The surface this nanobody covered on PDZ and LIM domain protein 2 was a patch of beta strands flanked by loops and helices, mixing basic side chains and threonines with an exposed phenylalanine and methionine. The target construct also carried a C-terminal peptide from Nonstructural protein 1. All structures and binding outcomes here were computational predictions, with nothing measured at the bench.

Target: MALTVDVAGPAPWGFRITGGRDFHTPIMVTKVAERGKAKDADLRPGDIIVAINGESAEGMLHAEAQSKIRQSPSPLRLQLDRSTIESEV

Starting nanobody: QVQLQESGGGLVQPGGSLRLSCAASGSIFGVDALGWYRQAPGKQREPVAISISGGVIYYAEPVKGRFTISRDNAQNKVYLQMNSLKPEDTAVYYCWLYIYDGNRHSWGQGTQVTVSS

Predicted structure:
């Protein structure tokens, strides 16, 4: 399911990621701070980031995605694929 | 720092099942991602199943519905149940974890899985 969230600035944004081209996985949200700006924007662990501020995240290295997020002006706009990925193991 | 060791690989017929285990030398609590990669001869290492915090799991498309990742936090172990195995699942399977602080990776030594008649 495709959706867009806007995270109000300024940094820090209050979430962590894994993945990127060097990981051979999509860029995925791993943790969202309980009282952070990302939580307020309803960003969730497991969200796949497909674009950052309109720029496709396909093919980004992990560090490249970290940098674009950290350097974002307010708001940080993320296009997400929030899927039916299995939870619970 | 954290050391990982896989076990449970072997030779199995198509349609068979195997369960891989990965023992961690320290706590897996608080890691940002952990799971399994595999590498077939002549191919790049690829993700198989990755558990991220909050209980969310990423499965690579070729294994969805056939493979299940699980973990035992009390014993610091992670498992991969592989069902309906196919010849294309033949690979060395690696346990892996990732810690966001410092962008740190840990890899196991790998365990061979061979699916052949």
């Amino acid at each position: 399911m495709a959706l867009t969230v806007d995270v109000a600035g300024p940094a820090p944004w209050g979430f962590r990621i894994t993945g990127g081209r060097d990981f051979h996985t999509p860029i995925m949200v791993t943790k969202v701070a309980e009282r952070g700006k990302a939580k307020d924007a309803d960003l969730r662990p497991g969200d796949i980031i497909v674009a950052i501020n309109g720029e496709s995240a396909e093919g980004m290295l992990h560090a490249e995605a970290q940098s674009k997020i950290r350097q974002s002006p307010s708001p940080l706009r993320l296009q997400l694929d929030r899927s039916t990925i299995e939870s619970e193991v | 720092q954290v050391q990982l060791q896989e076990s449970g690989g072997g030779l199995v017929q198509p349609g068979g099942s195997l369960r891989l285990s990965c023992a961690a030398s320290g706590s897996i609590f608080g890691v940002d991602a952990l799971g399994w990669y595999r590498q077939a001869p002549g191919k790049q290492r690829e993700p198989v199943a990755i558990s991220i915090s909050g209980g969310v799991i990423y499965y690579a498309e070729p294994v969805k519905g056939r493979f299940t990742i699980s973990r035992d936090n009390a014993q610091n172990k992670v498992y991969l149940q592989m069902n309906s195995l196919k010849p294309e699942d033949t690979a060395v399977y690696y346990c892996w974890l990732y810690i966001y602080d410092g962008n740190r990776h840990s890899w196991g030594q790998g365990t061979q899985v061979t699916v052949s008649s």

Numbering is sequential along each chain rather than by an antibody scheme, and every replacement is on the binder. At the start, the binder's D32 in CDR1 formed salt bridges with target R16 and K31. In CDR2, I52 touched target T30 and Y58 lay against target P26 and M28. In CDR3, W96, Y98 and H105 gathered around target F23, while Y100 rested on target R16 and I17.

A33K+Y100L was predicted to be strongly deleterious. A33 had sat against target T18 and Y100 against target R16 and I17, but the variant could not be placed reliably. A long lysine may not fit where alanine did, though losing the aromatic ring could also have mattered.

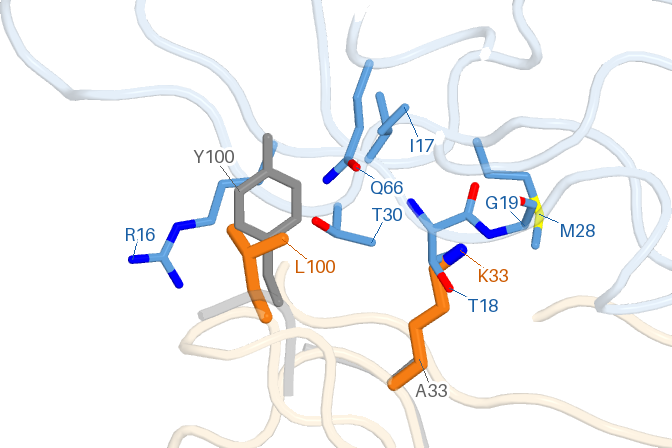
A33K+Y100L laid onto the earlier pose, with old side chains gray, new ones orange, and target residues including R16, I17 and T18 blue. Dashes in these pictures mark polar contacts in a single prediction; the text follows the consensus of the predictions, so the two can differ.

A33Q+I57G was predicted to be deleterious. Q33 kept target T18 and reached target T30, but G57 gave up isoleucine's contact with target E88 and V89. The hydrogen bond from the binder's G30 backbone to target K31 also disappeared, so the losses apparently outweighed the extra reach.

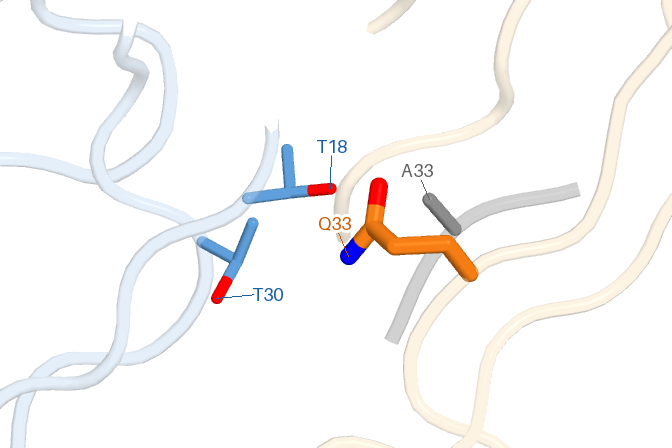
A33Q beside target T18 and T30.

For Y98A+Y100F, the prediction was severely deleterious. Y98 had touched target T18, F23 and H62 and hydrogen-bonded to that histidine, whereas alanine held nothing steadily. The binder shifted, F100 moved to target T18 and T30, and D32 lost its salt bridge to target R16.

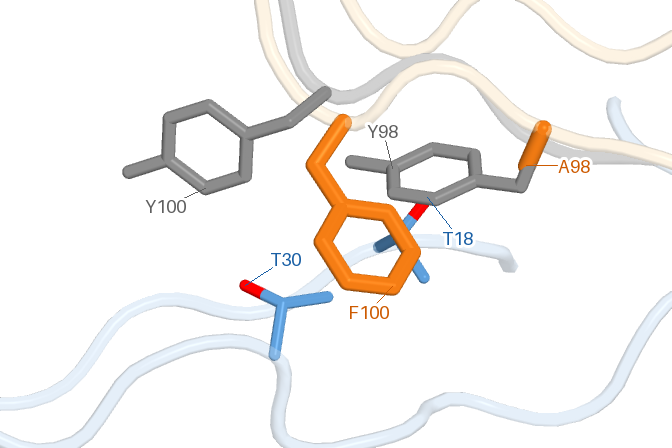
Y98A+Y100F near target T18 and T30, with the old binder laid onto the new pose.

Y98L+Y100V was also predicted to be highly deleterious. L98 contacted target T18 and T30 but not F23 or H62, and V100 only grazed target R16. Hydrophobicity alone seemed a poor substitute for the reach of these rings.

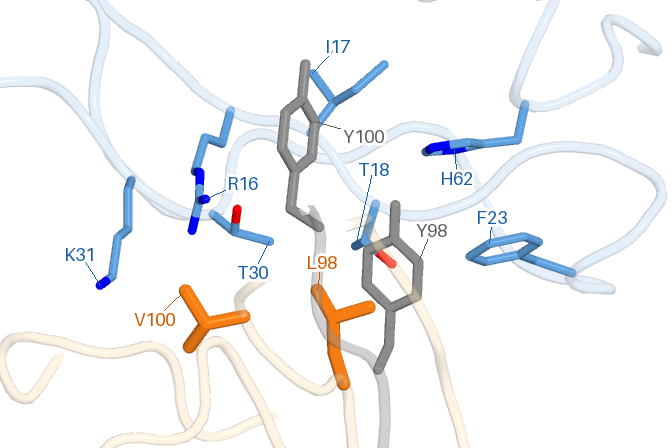
Y98L+Y100V among target R16, T18, F23, T30 and H62.

D32Y+I52F came out as strongly deleterious in the prediction. No dependable pose emerged. The design removed the charge that had paired with target R16 and K31 and added bulk beside target T30, and either could have been responsible.

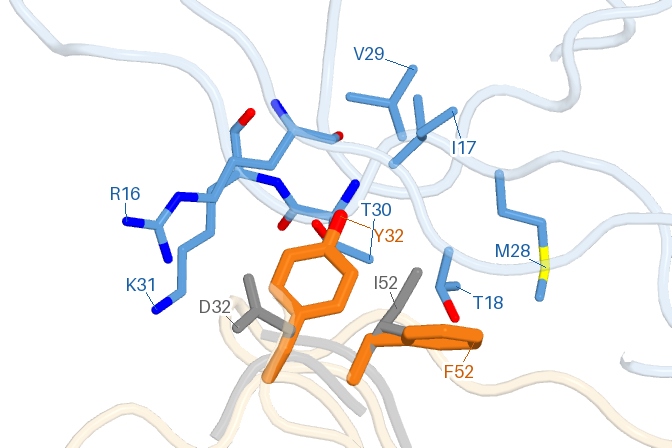
D32Y+I52F superimposed on the earlier pose, near target R16, T30 and K31.

A large deleterious effect was predicted for I57L+Y58L. L57 made a main-chain hydrogen bond with target E86, while L58 kept target M28 but traded target P26 for G46. The framework also lost Y37's hydrogen bond to the target F23 backbone and P47's contact with target H24, suggesting a poorer fit along that edge.

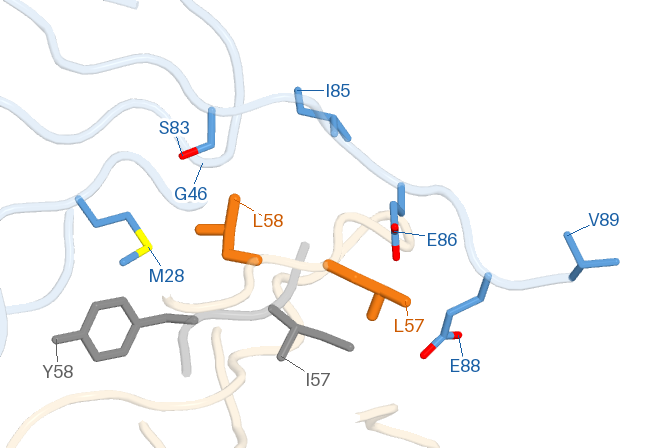
I57L+Y58L with target M28, G46, E86 and E88.

D32L+A33S was predicted to be severely deleterious. The binder's placement became uncertain, leaving no new contacts to read. Leucine cannot form aspartate's salt bridges, a plausible cause, but serine also added polarity next to target T18.

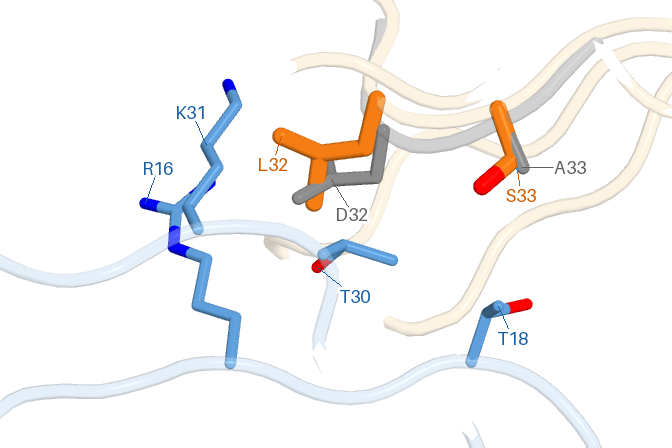
D32L+A33S laid onto the earlier pose, beside target R16, T18, T30 and K31.

With G55M+Y100S, the predicted effect was highly deleterious. M55 reached target I85, and S100 hydrogen-bonded to target T30 and, through its backbone, to target R16. However, the binder moved, separating G30 from target K31, D32 from target R16 and A33 from target T18, which probably cost more than was gained.

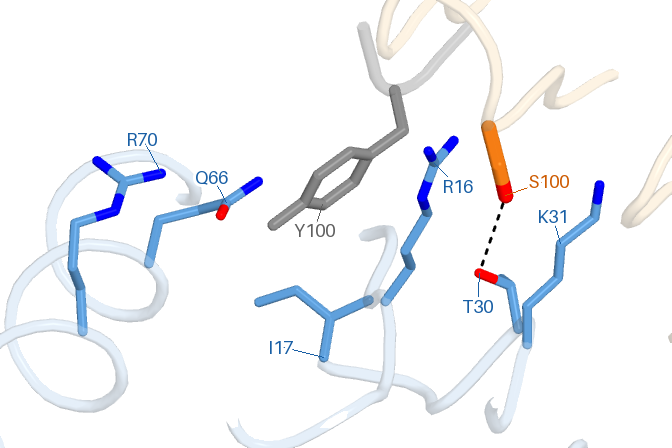
Y100S with target R16, I17 and T30.

V31L+D32E was predicted to be strongly deleterious. V31 had only brushed target K31, and L31 found no lasting partner. E32 preserved the salt bridges and hydrogen-bonded to target T30, yet the binder's G30 and A33 lost their contacts. The longer side chains may have displaced CDR1 despite the conserved charge.

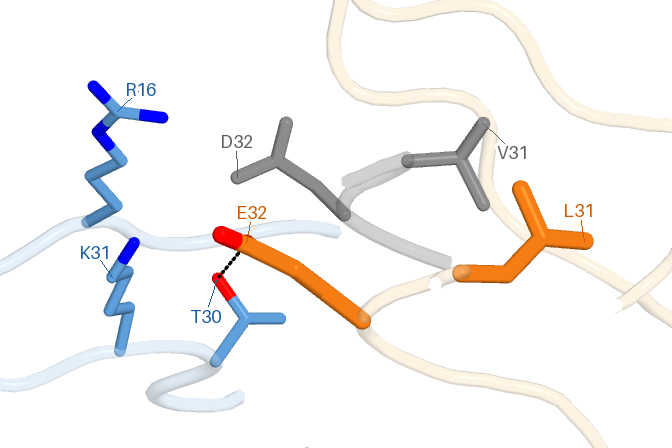
V31L+D32E facing target R16, T30 and K31.

The prediction for I57L+Y100V was severely deleterious. The model gave no trustworthy pose, so contacts could not explain it. Valine offers target R16 and I17 much less surface than tyrosine, but its effect was not isolated.

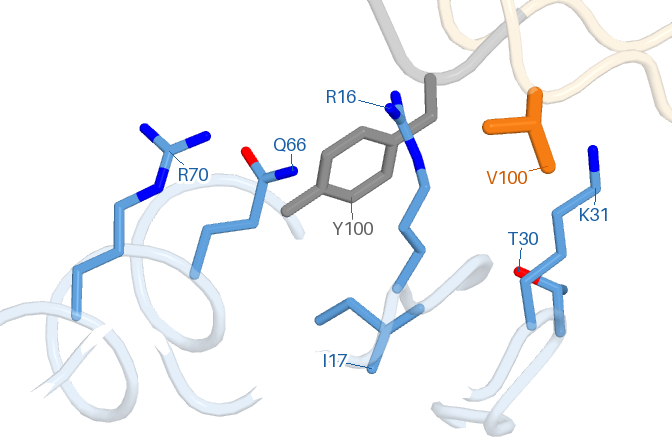
Y100V near target R16, I17 and Q66.

D32N+Y58W was predicted to be highly deleterious. This design could not be positioned with confidence either. Asparagine retains aspartate's size without its attraction to target R16 and K31, while tryptophan enlarged the ring that had faced target P26 and M28.

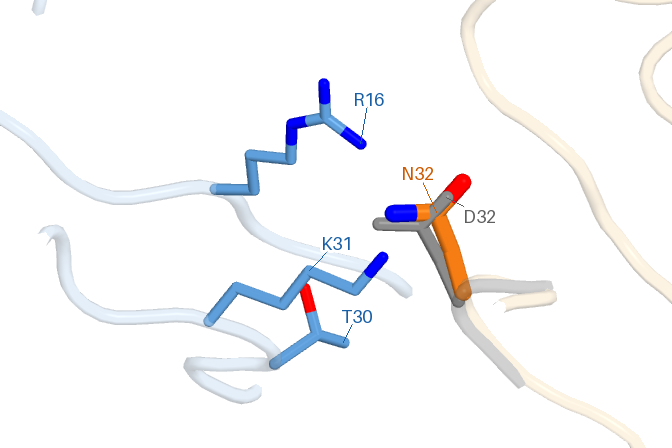
D32N overlaid on the earlier pose, with target R16, T30 and K31.

I52L+H105Q was predicted to be beneficial and became the best design so far. L52 leaned on target M28 instead of T30, and Q105 stayed against target F23. The binder's S53 gained a main-chain hydrogen bond with target T30 and contact with target P45, although V56 left target G46. Leucine's different branching may have let CDR2 settle better, but the glutamine could have contributed too.

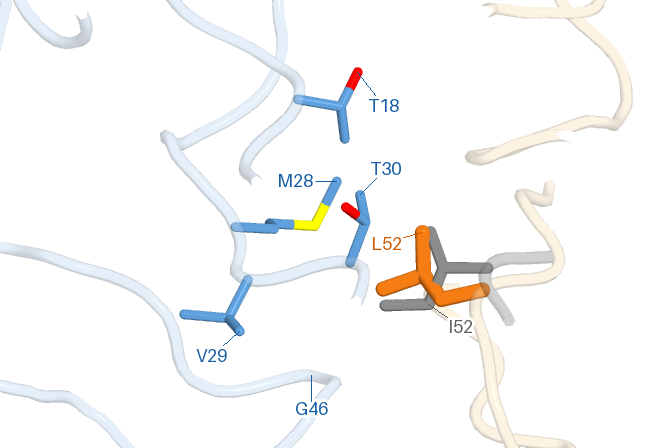
I52L beside target M28, V29 and T30.

On that new background, G30S+Y100R was predicted to be strongly deleterious. G30 had bonded to target K31, and Y100 had by then added a hydrogen bond to target R70. The variant had no reliable pose, though an arginine near target R16 and R70 would plausibly be repelled.

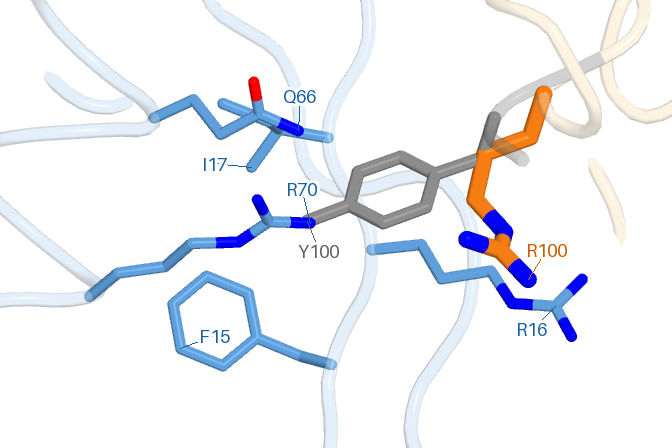
Y100R among target R16, I17, Q66 and R70.

G30Y+Y100W was predicted to be roughly neutral and was not kept. Y30 retained the hydrogen bond to target K31, which required only its backbone. W100 covered target R16, I17 and Q66, while D101 lost its salt bridge to target R16, so gain and loss may have cancelled.

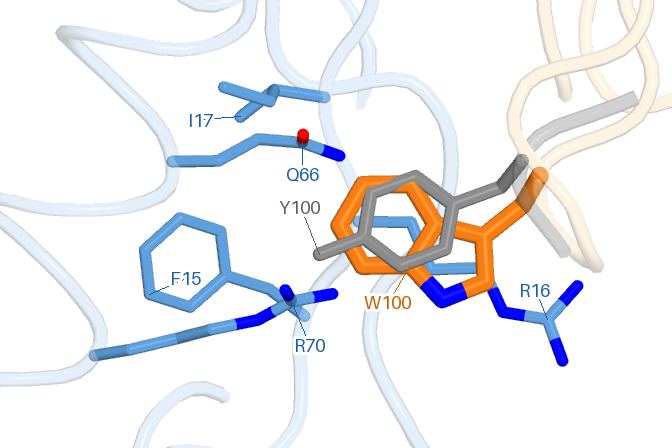
Y100W with target R16, I17, Q66 and R70.

A beneficial effect was predicted for I57T+Y58W, and both replacements were carried forward. Position 57 had no stable contact just before or after the change. W58 kept target P26 and M28 and extended to target T25, although the recently gained contacts of L52 and S53 lapsed. The broader ring was a likely but unproven contributor, which also cast suspicion on D32N in the earlier D32N+Y58W design.

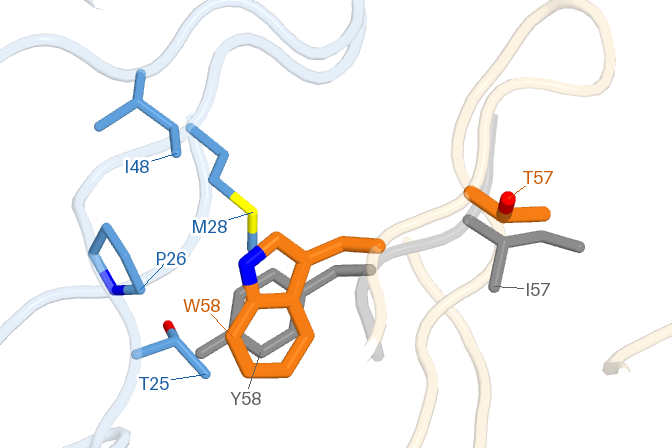
I57T+Y58W near target T25, P26, M28 and I48.

G54E+Y98H was predicted to be beneficial, giving a new best design so far. E54, like the glycine, had no regular partner. H98 stayed on target T18 and F23 and hydrogen-bonded to target T18 instead of H62. D32 gained a hydrogen bond to target T30 and L52 returned to target M28, while N103 lost its hydrogen bonds to target H62 and Q66. A smaller polar ring may have fitted the strands more closely, though an effect of the added charge could not be excluded.

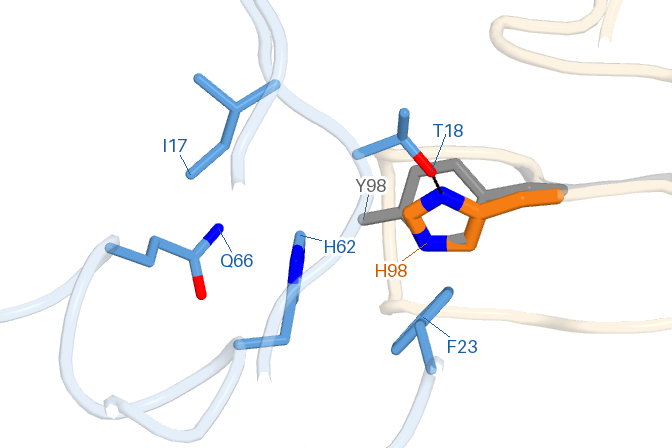
Y98H with target T18, F23 and H62.

D32Y+L52I was predicted to be severely deleterious and was discarded. I52 touched target M28 and T30, but Y32 replaced neither aspartate's salt bridge to target R16 nor its hydrogen bond to target T30. Y100 also lost target I17 and Q66. Since isoleucine had been tolerated at the start, D32Y was the likelier cause.

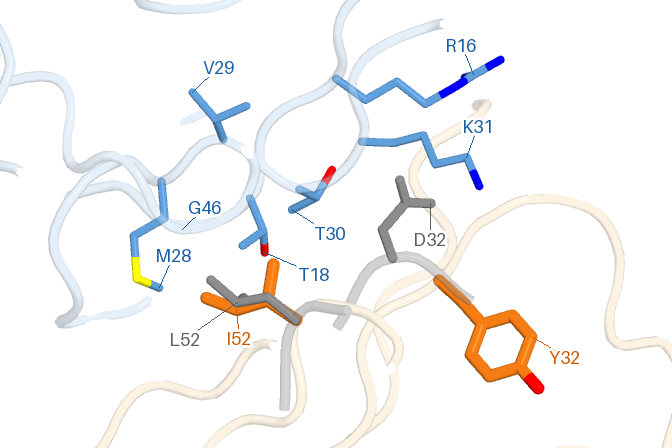
D32Y+L52I near target R16, M28, T30 and K31.

The best design overall was I52L+G54E+I57T+Y58W+Y98H+H105Q, predicted to be far better than the starting nanobody.

Final sequence: QVQLQESGGGLVQPGGSLRLSCAASGSIFGVDALGWYRQAPGKQREPVAISLSEGVTWYAEPVKGRFTISRDNAQNKVYLQMNSLKPEDTAVYYCWLHIYDGNRQSWGQGTQVTVSS

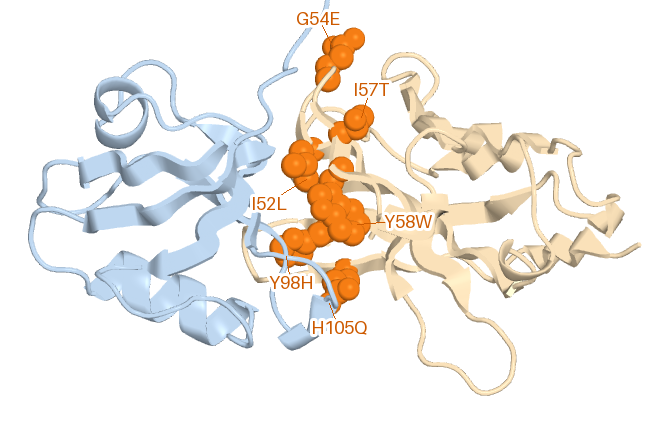
The whole final complex, with the target pale blue, the binder pale orange and side chains that differ from the start as orange spheres.

For this target, the predictions favored a short acid at binder position 32, facing target R16 and T30, and a small alanine at 33 against target T18. They also favored rings: tryptophan at 58 over target T25, P26 and M28, histidine at 98 against target T18 and F23, and tyrosine or tryptophan at 100 along target R16, I17 and Q66. Leucine at 52 on target M28 and glutamine at 105 on target F23 were favored together. The binder's Y37, P47, S53, W96, D101 and N103 also carried the interface but were never varied.

The predictions disfavored every design that replaced D32, even with glutamate or asparagine, enlarged A33, or put a non-aromatic residue at 58, 98 or 100. Because replacements always came in pairs, these single-position preferences remain inferences. Overall, the models favored refining ring size and side-chain shape while leaving the aspartate and its CDR1 neighbors in place.